The target is an ArnR1-like winged helix-turn-helix domain-containing protein from the TACK group.

Target sequence: MREGLPLSEKILQTLHNLCATAPNLARKSEELAQVLQLDIKEVERILDNYSQEGYVKSFVNNEGKKHYYLTGSGIIKVCALFT

Starting antibody Fv, numbered sequentially along each chain: VH: DVQLQESGPSLVKPSQTLSLTCSVTGDSITLYYWSWIRKFPGNRLEYMGYVNSSGGATYNPSLKSRISITRDTSKNQYYLDLNSVTTEDTATYYCANSTLDYWGQGTLVTVSA VL: DIVLTQSPATLSVTPGNSVSLSCRASQSVDFVLHWYQQKSHESPRLLIKYADDLESGIPSRFRGRGRGTRFRLSINSVETEDFGMYFCQQSNFRPRTFGGGTKLEIK

A model of the two together, with the target as the first chain:
């Protein structure tokens, strides 16, 4: 288990690794929670904070399921973490 | 509204197992993660671990060999077992939801011979 | 483990005055830092989540700021109901950790 990687970075990296980079590629909160091994409430709260900062966008589908994807700024931020 | 309530013994002898129950009302424990936290004399708080929405648990490494967190979905309860206690385990024990915005009332457990 | 150092340990204030409480992290926790209040014989109460997001139902005289390793909780015009313990808590690294607390007391 990678205990050294901060959660805030792991969440963005996970979106990037899942290619969640456009509305049609957005990922459900439930899937992200399962991949990250985090409670769905915690995942949504962190991602909503990133959305307020412009790194992520979100929408709710007709079943009430929240989806997230990286913005262009979000992709740049994730790439900067690995250089 | 989610409500949590701790229950269990207030006095435990050294070397025994400390066992506590958290009863959850207002939401199903199968939907979210559920935590245990303790507060030592002197105001030091320690996050102990959680049980996830599938019944698996993750523990603070400082407690890994001694701690077990389990649940019973039919009773909407989850549990703390802390083995081989010493007087240093004397604390107020809290249950809480995953985001730590709903807490139980807390229960003082004293470990004394 | 991430160490959160809170200062001062005790802060004495006359009601009506404003205060600022400090929390410093041993390494960056980005924005994943929360503030709790705990009064005698009560459980902790969430005040501020994610550095600066005021929890619903908390008076607007509470304000959080900071990012990375340095965080502050401000209370404008302290009221008598505000006296008690204040803790910061980080969730960016496992295990989650709490600061040692600041006691806010009447001067």
């Amino acid at each position: 288990m990678r205990e050294g990687l901060p959660l805030s970075e792991k969440i963005l990296q996970t979106l990037h690794n899942l290619c969640a980079t456009a509305p049609n590629l957005a990922r459900k909160s439930e899937e992200l929670a399962q991949v990250l091994q985090l409670d769905i409430k915690e995942v949504e709260r962190i991602l909503d904070n990133y959305s307020q900062e412009g790194y992520v966008k979100s929408f709710v589908n007709n079943e009430g399921k929240k989806h997230y994807y990286l913005t262009g700024s979000g992709i740049i931020k994730v790439c900067a973490l690995f250089t | 509204d989610v409500q949590l309530q701790e229950s269990g013994p207030s006095l435990v002898k050294p070397s025994q197992t400390l066992s506590l129950t958290c009863s959850v009302t207002g939401d199903s424990i199968t939907l979210y993660y559920w935590s245990w936290i303790r507060k030592f004399p002197g105001n030091r708080l320690e996050y102990m671990g959680y049980v996830n929405s599938s019944g698996g648990a993750t523990y603070n490494p400082s407690l890994k060999s001694r701690i077990s967190i389990t649940r019973d979905t039919s009773k909407n309860q989850y549990y703390l077992d802390l083995n081989s206690v010493t007087t240093e385990d004397t604390a107020t024990y809290y249950c809480a939801n995953s985001t730590l915005d709903y807490w139980g009332q807390g229960t003082l457990v004293t470990v004394s011979a | 483990d991430i160490v959160l150092t809170q200062s001062p340990a005790t802060l004495s204030v006359t009601p009506g005055n404003s205060v600022s409480l400090s929390c410093r992290a041993s390494q960056s926790v980005d924005f994943v830092l929360h503030w709790y209040q705990q009064k005698s014989h009560e459980s902790p109460r969430l005040l501020i989540k994610y550095a600066d997001d005021l929890e619903s139902g908390i008076p607007s005289r509470f304000r959080g700021r900071g990012r990375g390793t340095r965080f502050r909780l401000s209370i404008n015009s302290v009221e008598t109901e505000d006296f008690g313990m204040y803790f910061c808590q980080q969730s960016n690294f496992r295990p989650r950790t709490f600061g040692g607390g600041t006691k806010l007391e009447i001067k």

Nothing here was measured: all structures and outcomes are computed predictions.

## Design 1: Light-chain Asn92Asp

Light-chain Asn92 hydrogen-bonds to the backbone of target Leu7 and Ser8, and to the Ser8 side chain. Is complex formation predicted to be favoured or disfavoured by Asn92Asp?

Result: Neither; it is about the same, and the starting design stays. Asp92 keeps these bonds and packs against target Pro6, while light-chain Asp30 loses contact with target Ser8. Aspartate's similar shape probably lets it stand in for asparagine.

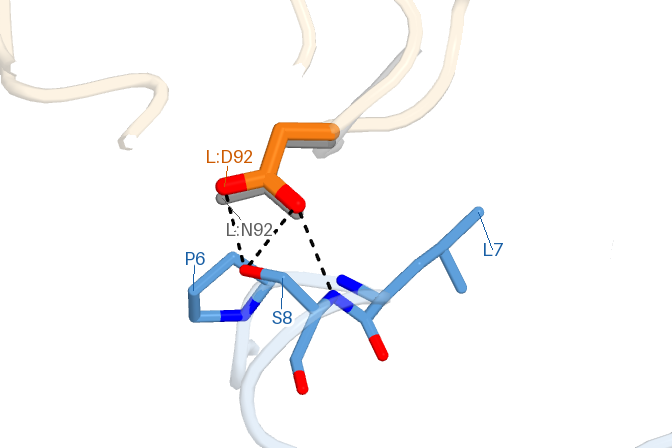
Light-chain Asn92Asp, with the old side chain in gray, the new in orange, and target Pro6, Leu7 and Ser8 in blue. Dashes in these pictures mark polar contacts in a single prediction; the discussion ignores those that don't recur across predictions.

## Design 2: Light-chain Ser91Asn

Light-chain Ser91 only grazes target Leu7 and Glu42. Is the Ser91Asn version predicted to bind better than the best design so far?

Result: No, it is a poorer binder in the model and is dropped. Asn91 adds little contact. Target Arg45 loses heavy-chain Thr99 and Asp101 and pairs with light-chain Asp53 instead, suggesting that the larger side chain disturbs a useful arrangement nearby.

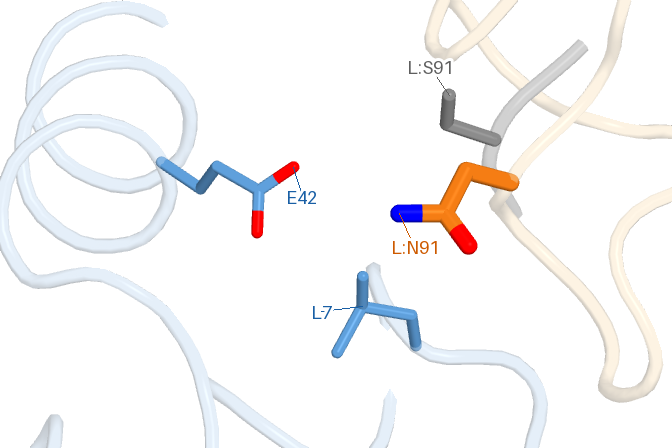
Light-chain Ser91Asn beside target Leu7 and Glu42.

## Design 3: Heavy-chain Tyr33Asn

Heavy-chain Tyr33 lies against target Gln37, Leu38 and Asp39. Its hydroxyl bonds to the Leu38 backbone, and its own backbone to Asp39. What verdict would you give Tyr33Asn?

Result: Unfavourable; predicted binding falls sharply, and the mutation is dropped. No reliable binding arrangement emerges. Asparagine is probably too small and polar to replace the ring's packing.

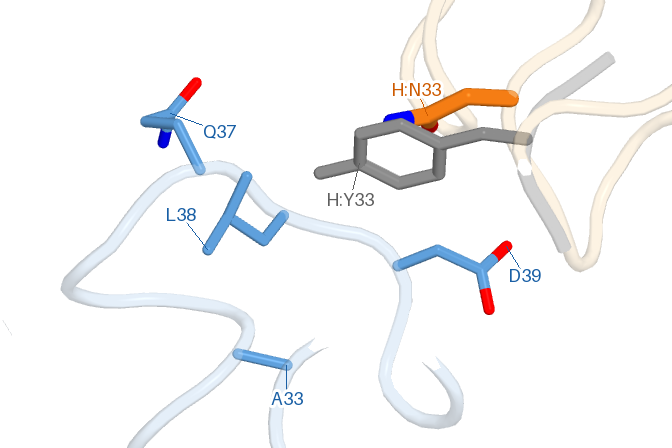
Heavy-chain Tyr33Asn with target Gln37, Leu38 and Asp39.

## Design 4: Heavy-chain Ser98Thr and Thr99Tyr

Heavy-chain Ser98 hydrogen-bonds to target Asp39. Its neighbour Thr99 touches target Lys41, Glu42 and Arg45, hydrogen-bonding to the last. True or false: Ser98Thr with Thr99Tyr would cost some predicted binding.

Result: True, much predicted binding is lost, and neither mutation is kept. The antibody cannot be placed with confidence. Larger side chains may crowd this loop, though either mutation could be responsible.

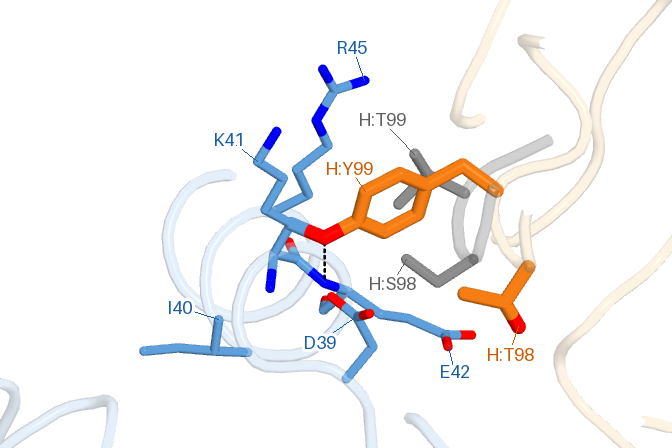
Heavy-chain Ser98Thr and Thr99Tyr with target Asp39, Lys41, Glu42 and Arg45.

## Design 5: Heavy-chain Tyr33Ser and light-chain Tyr50Arg

Heavy-chain Tyr33 covers the target loop from Gln37 to Asp39, while light-chain Tyr50 rests on target Arg45 and Ile46. Suppose Tyr33Ser and Tyr50Arg were introduced. What would happen to binding?

Result: It is predicted to weaken greatly, and both are dropped. The modelled complex is too uncertain to read. Losing either ring could hurt, as could placing a positive charge near target Arg45.

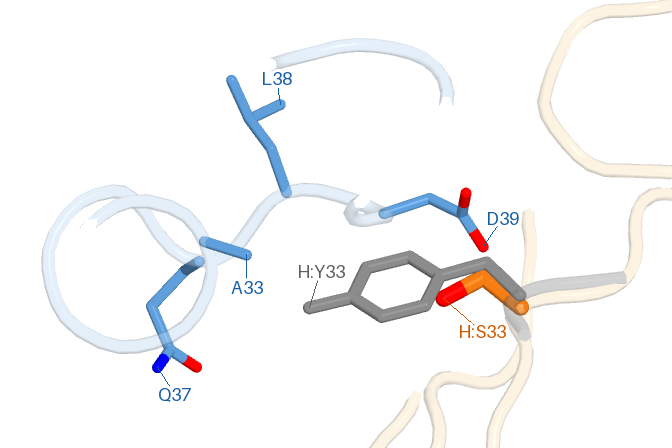
Heavy-chain Tyr33Ser, laid onto the earlier design's pose, with target Gln37, Leu38 and Asp39.

## Design 6: Light-chain Phe31Leu

Light-chain Phe31 nestles against target Ser8, Ile46, Asn49 and Tyr50. Does Phe31Leu favour or disfavour complex formation?

Result: Formation is strongly disfavoured in the prediction, so Phe31 stays. No dependable pose is found. Leucine is also hydrophobic, but probably cannot span these residues as a flat ring does.

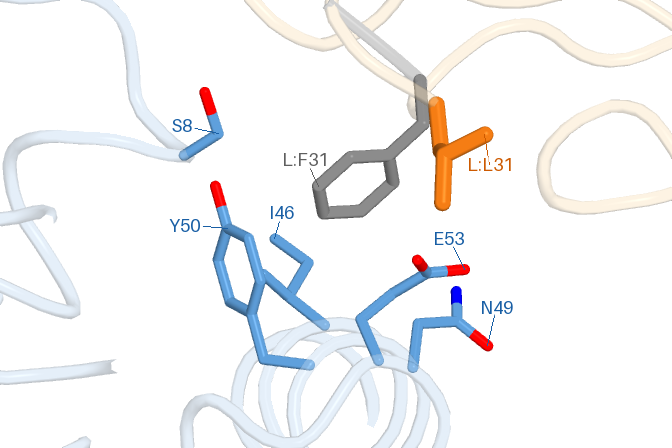
Light-chain Phe31Leu among target Ser8, Ile46, Asn49 and Tyr50.

## Design 7: Heavy-chain Tyr33Phe

Heavy-chain Tyr33 offers its ring to the target loop and its hydroxyl to the backbone of target Leu38. Would you expect the Tyr33Phe version to outdo the best design so far?

Result: Yes, it is the better predicted binder and becomes the best design so far. Phe33 keeps the packing and the backbone bond to target Asp39. Target Lys41 trades contact with heavy-chain Tyr32 for a salt bridge to heavy-chain Asp101. The ring appears to matter most; the hydroxyl's bond may not repay the cost of shedding water.

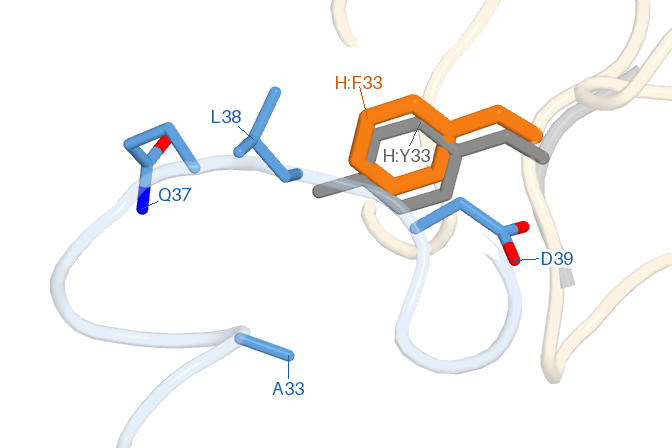
Heavy-chain Tyr33Phe against target Gln37, Leu38 and Asp39.

## Design 8: Light-chain Asp53Lys and Phe93Tyr

Light-chain Asp53 has no consistent target contact, and light-chain Phe93 rests on target Pro6. What is your verdict on Asp53Lys with Phe93Tyr?

Result: Favourable; predicted binding goes up, and both are carried forward. Lys53 hydrogen-bonds to target Gln52, and Tyr93 keeps the proline contact. Target Lys41 returns from heavy-chain Asp101 to heavy-chain Tyr32. The new hydrogen bond may help, but neither mutation is tested alone.

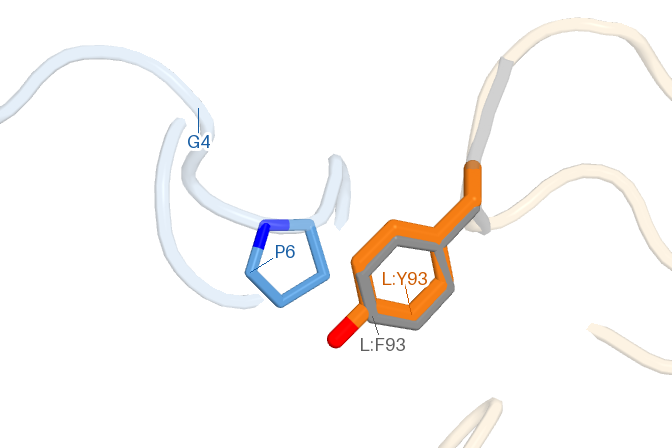
Light-chain Phe93Tyr near target Gly4 and Pro6.

## Design 9: Heavy-chain Thr99Ser and Asp101Glu

Heavy-chain Thr99 fits against target Lys41, Glu42 and Arg45, while heavy-chain Asp101 forms a salt bridge with that arginine. True or false: Thr99Ser with Asp101Glu would reduce predicted binding.

Result: True, the predicted loss is large, and both are discarded. The hydrogen bond and salt bridge to Arg45 survive, but Ser99 lacks threonine's packing. The missing methyl group, the longer acid or both may loosen the fit.

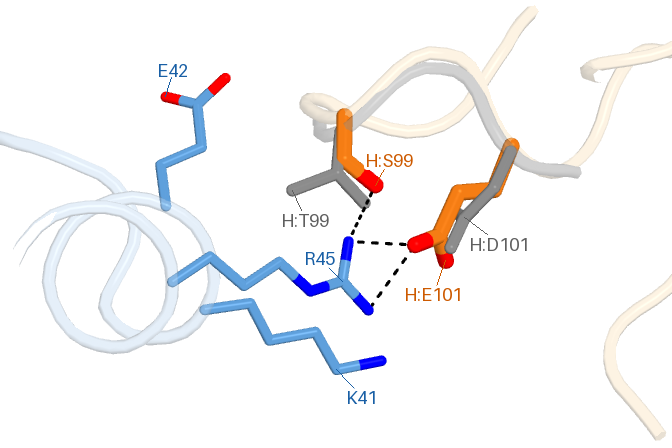
Heavy-chain Thr99Ser and Asp101Glu with target Lys41, Glu42 and Arg45.

## Design 10: Heavy-chain Phe33Trp

Heavy-chain Phe33 lies along target Gln37, Leu38 and Asp39. Suppose Phe33Trp were introduced. How would binding respond?

Result: It is expected to weaken greatly, so Phe33 stays. Trp33 makes the same contacts, and heavy-chain Asp101 gains a salt bridge with target Lys41. The contacts do not explain the loss, though the larger ring may fit less comfortably.

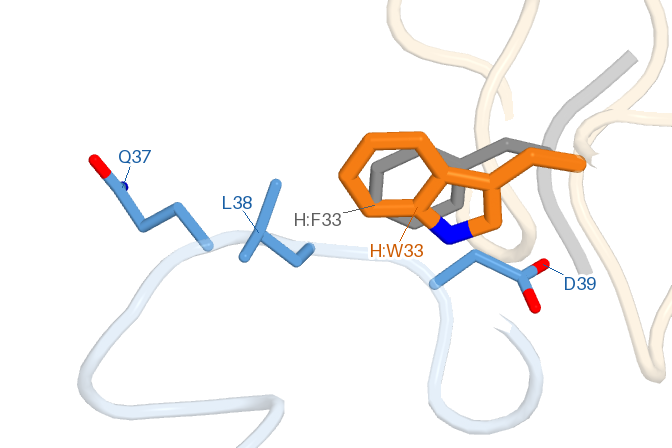
Heavy-chain Phe33Trp beside target Gln37, Leu38 and Asp39.

## Design 11: Light-chain Phe31Arg

Light-chain Phe31 touches target Ser8 and the target helix at Ile46, Asn49 and Tyr50. Is complex formation favoured or disfavoured by Phe31Arg?

Result: Disfavoured in the model, and the mutation is dropped. Arg31 exchanges that packing for a salt bridge with target Glu53. Light-chain Asp30 and Lys53 lose hydrogen bonds to the target, despite some new packing nearby. As with leucine, the missing ring is the likely problem.

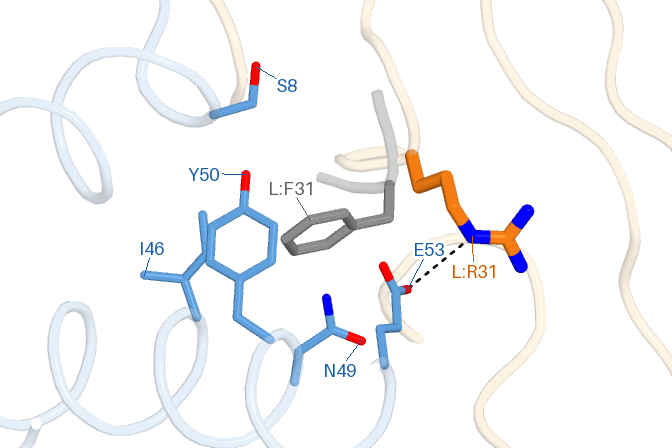
Light-chain Phe31Arg with target Ile46, Asn49, Tyr50 and Glu53.

## Design 12: Heavy-chain Thr99Trp

Heavy-chain Thr99 sits against target Lys41, Glu42 and Arg45 and hydrogen-bonds to the arginine. Is the Thr99Trp version predicted to beat the best design so far?

Result: No, it is a far poorer predicted binder and is set aside. The antibody shifts, Trp99 touches only Arg45, and heavy-chain Asp101 loses its salt bridge. There is probably too little room for a bulky ring.

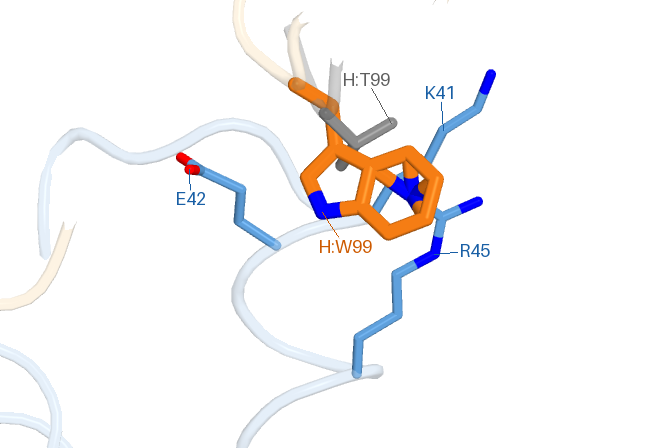
Heavy-chain Thr99Trp with target Lys41, Glu42 and Arg45.

## Design 13: Heavy-chain Ser53Thr and light-chain Arg94Tyr

Heavy-chain Ser53 makes no lasting target contact, and light-chain Arg94 just brushes target Gln37 and Leu38. How would you judge Ser53Thr with Arg94Tyr?

Result: Favourable; predicted binding rises, and both join the best design so far. Neither new residue steadily touches the target, so the contacts offer no explanation. Either might act indirectly on the shape of the antibody's loops.

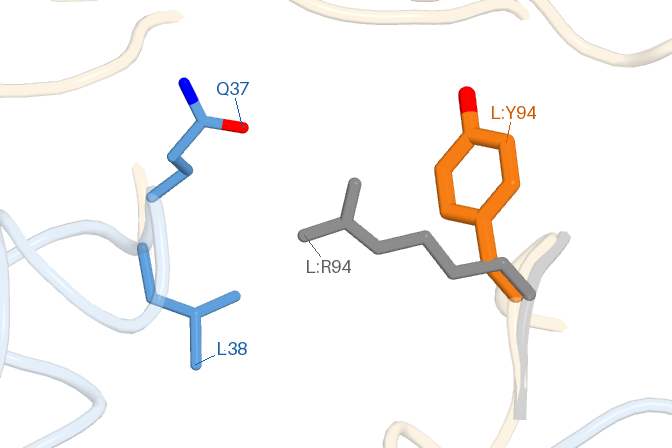
Light-chain Arg94Tyr with target Gln37 and Leu38.

## Design 14: Heavy-chain Ser98Phe and light-chain Asp30Asn

Heavy-chain Ser98 hydrogen-bonds to target Asp39, and light-chain Asp30 to target Ser8. True or false: Ser98Phe with Asp30Asn would sacrifice predicted binding.

Result: True, predicted binding drops steeply, and neither is kept. Phe98 touches target Asp39 and Glu42 but loses the hydrogen bond. Asn30 keeps its bond and adds one to target Tyr50. A nonpolar ring against acidic residues is a plausible cause, though the two effects cannot be separated.

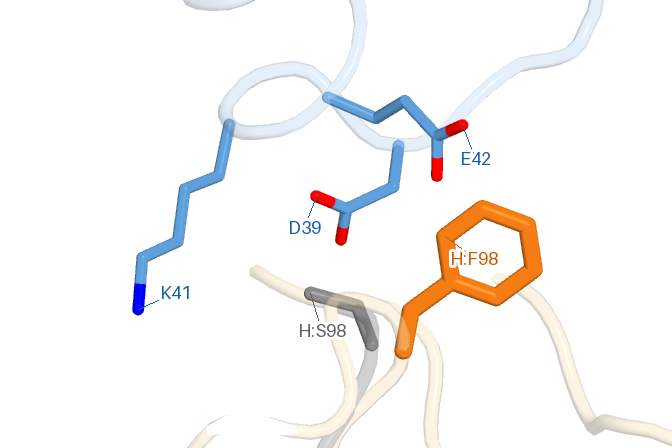
Heavy-chain Ser98Phe near target Asp39, Lys41 and Glu42.

## Design 15: Heavy-chain Phe33Lys and light-chain Tyr93Gly

Heavy-chain Phe33 now contacts target Leu38 and Asp39, and light-chain Tyr93 covers target Pro6. Suppose Phe33Lys and Tyr93Gly were introduced. What would become of binding?

Result: It is predicted to weaken severely, and both are rejected. The antibody's position on the target is uncertain. Each mutation removes a ring that probably helps seat it, and glycine may also loosen its loop.

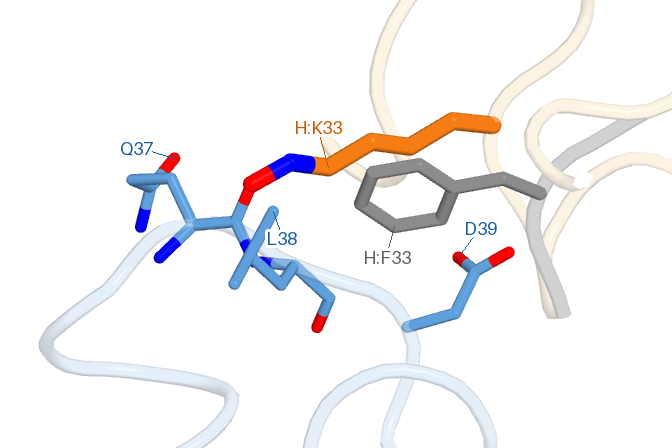
Heavy-chain Phe33Lys with target Gln37, Leu38 and Asp39.

## Design 16: Heavy-chain Phe33Leu and light-chain Tyr50Pro

Heavy-chain Phe33 meets target Leu38 and Asp39, while light-chain Tyr50 meets target Arg45 and Ile46. Do Phe33Leu and Tyr50Pro together favour or disfavour complex formation?

Result: They are predicted to disfavour it strongly and are dropped. Leu33 retains only Leu38, and Pro50 hardly reaches the target. Target Asp39 loses its hydrogen bonds to heavy-chain positions 33 and 98. New contacts elsewhere, including a salt bridge to target Lys41, apparently cannot offset the combined losses.

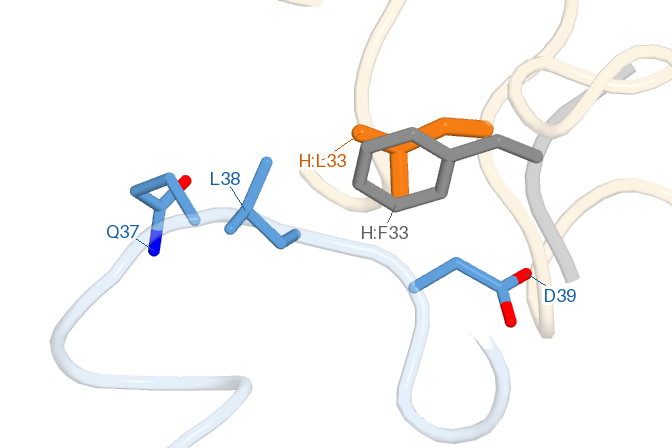
Heavy-chain Phe33Leu beside target Gln37, Leu38 and Asp39.

## Design 17: Light-chain Asn92Ile

Light-chain Asn92 touches target Pro6 and hydrogen-bonds to target Leu7 and Ser8. Would you expect the Asn92Ile version to bind better than the best design so far?

Result: No, it is a much poorer binder in the model, and Asn92 stays. Ile92 packs against these residues, but of the hydrogen bonds only the one between backbones remains. Since aspartate is tolerated here, the side chain's polar bonds probably matter more than extra packing.

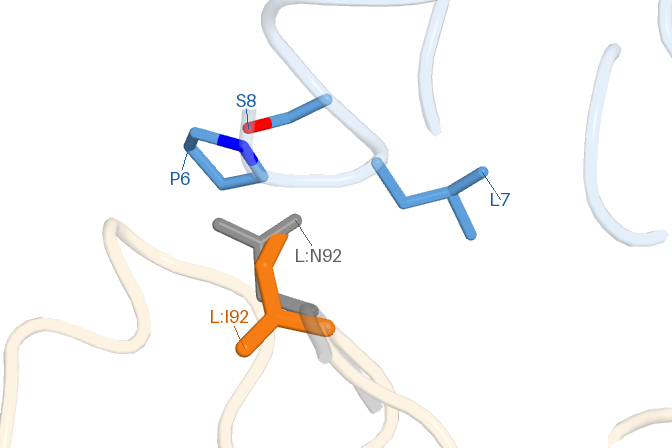
Light-chain Asn92Ile with target Pro6, Leu7 and Ser8.

## What the predictions favour

Design 13 is the best overall and is predicted to bind far better than the start. It carries heavy-chain Tyr33Phe and Ser53Thr, and light-chain Asp53Lys, Phe93Tyr and Arg94Tyr.

Final sequence: VH: DVQLQESGPSLVKPSQTLSLTCSVTGDSITLYFWSWIRKFPGNRLEYMGYVNTSGGATYNPSLKSRISITRDTSKNQYYLDLNSVTTEDTATYYCANSTLDYWGQGTLVTVSA VL: DIVLTQSPATLSVTPGNSVSLSCRASQSVDFVLHWYQQKSHESPRLLIKYADKLESGIPSRFRGRGRGTRFRLSINSVETEDFGMYFCQQSNYYPRTFGGGTKLEIK

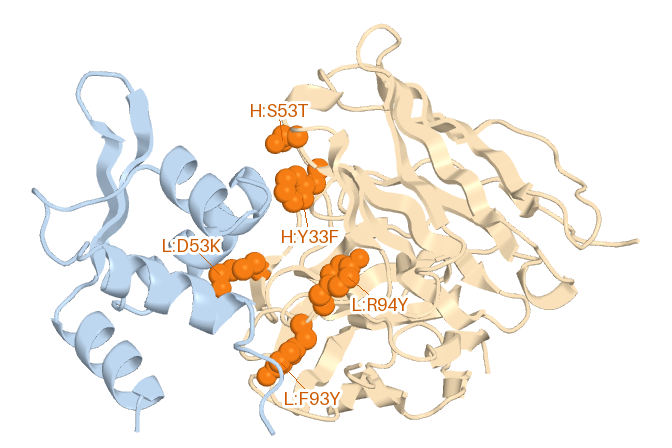
The final complex, with the target in pale blue, the binder in pale orange and the mutated side chains as orange spheres.

The predictions favour phenylalanine at heavy-chain 33, against target Leu38 and Asp39, and at light-chain 31, against target Ile46, Asn49 and Tyr50. The best design also keeps rings at light-chain 50, over target Arg45 and Ile46, and light-chain 93, over target Pro6, though neither position is tested alone.

Compact polar side chains appear to suit heavy-chain 98 and 99, where serine and threonine bond to target Asp39 and Arg45, and light-chain 92, where asparagine or aspartate bonds to target Leu7 and Ser8. Salt bridges join heavy-chain Asp101 to target Arg45, and light-chain Arg96 and Arg67 to target Glu42 and Glu53. Light-chain Lys53 hydrogen-bonds to target Asn49 and Gln52.

The predictions argue against bulk at heavy-chain 98 and 99, tryptophan at heavy-chain 33, enlarging light-chain Ser91, and a hydrophobic side chain at light-chain 92. They also discourage giving up the packing rings, even in exchange for a salt bridge.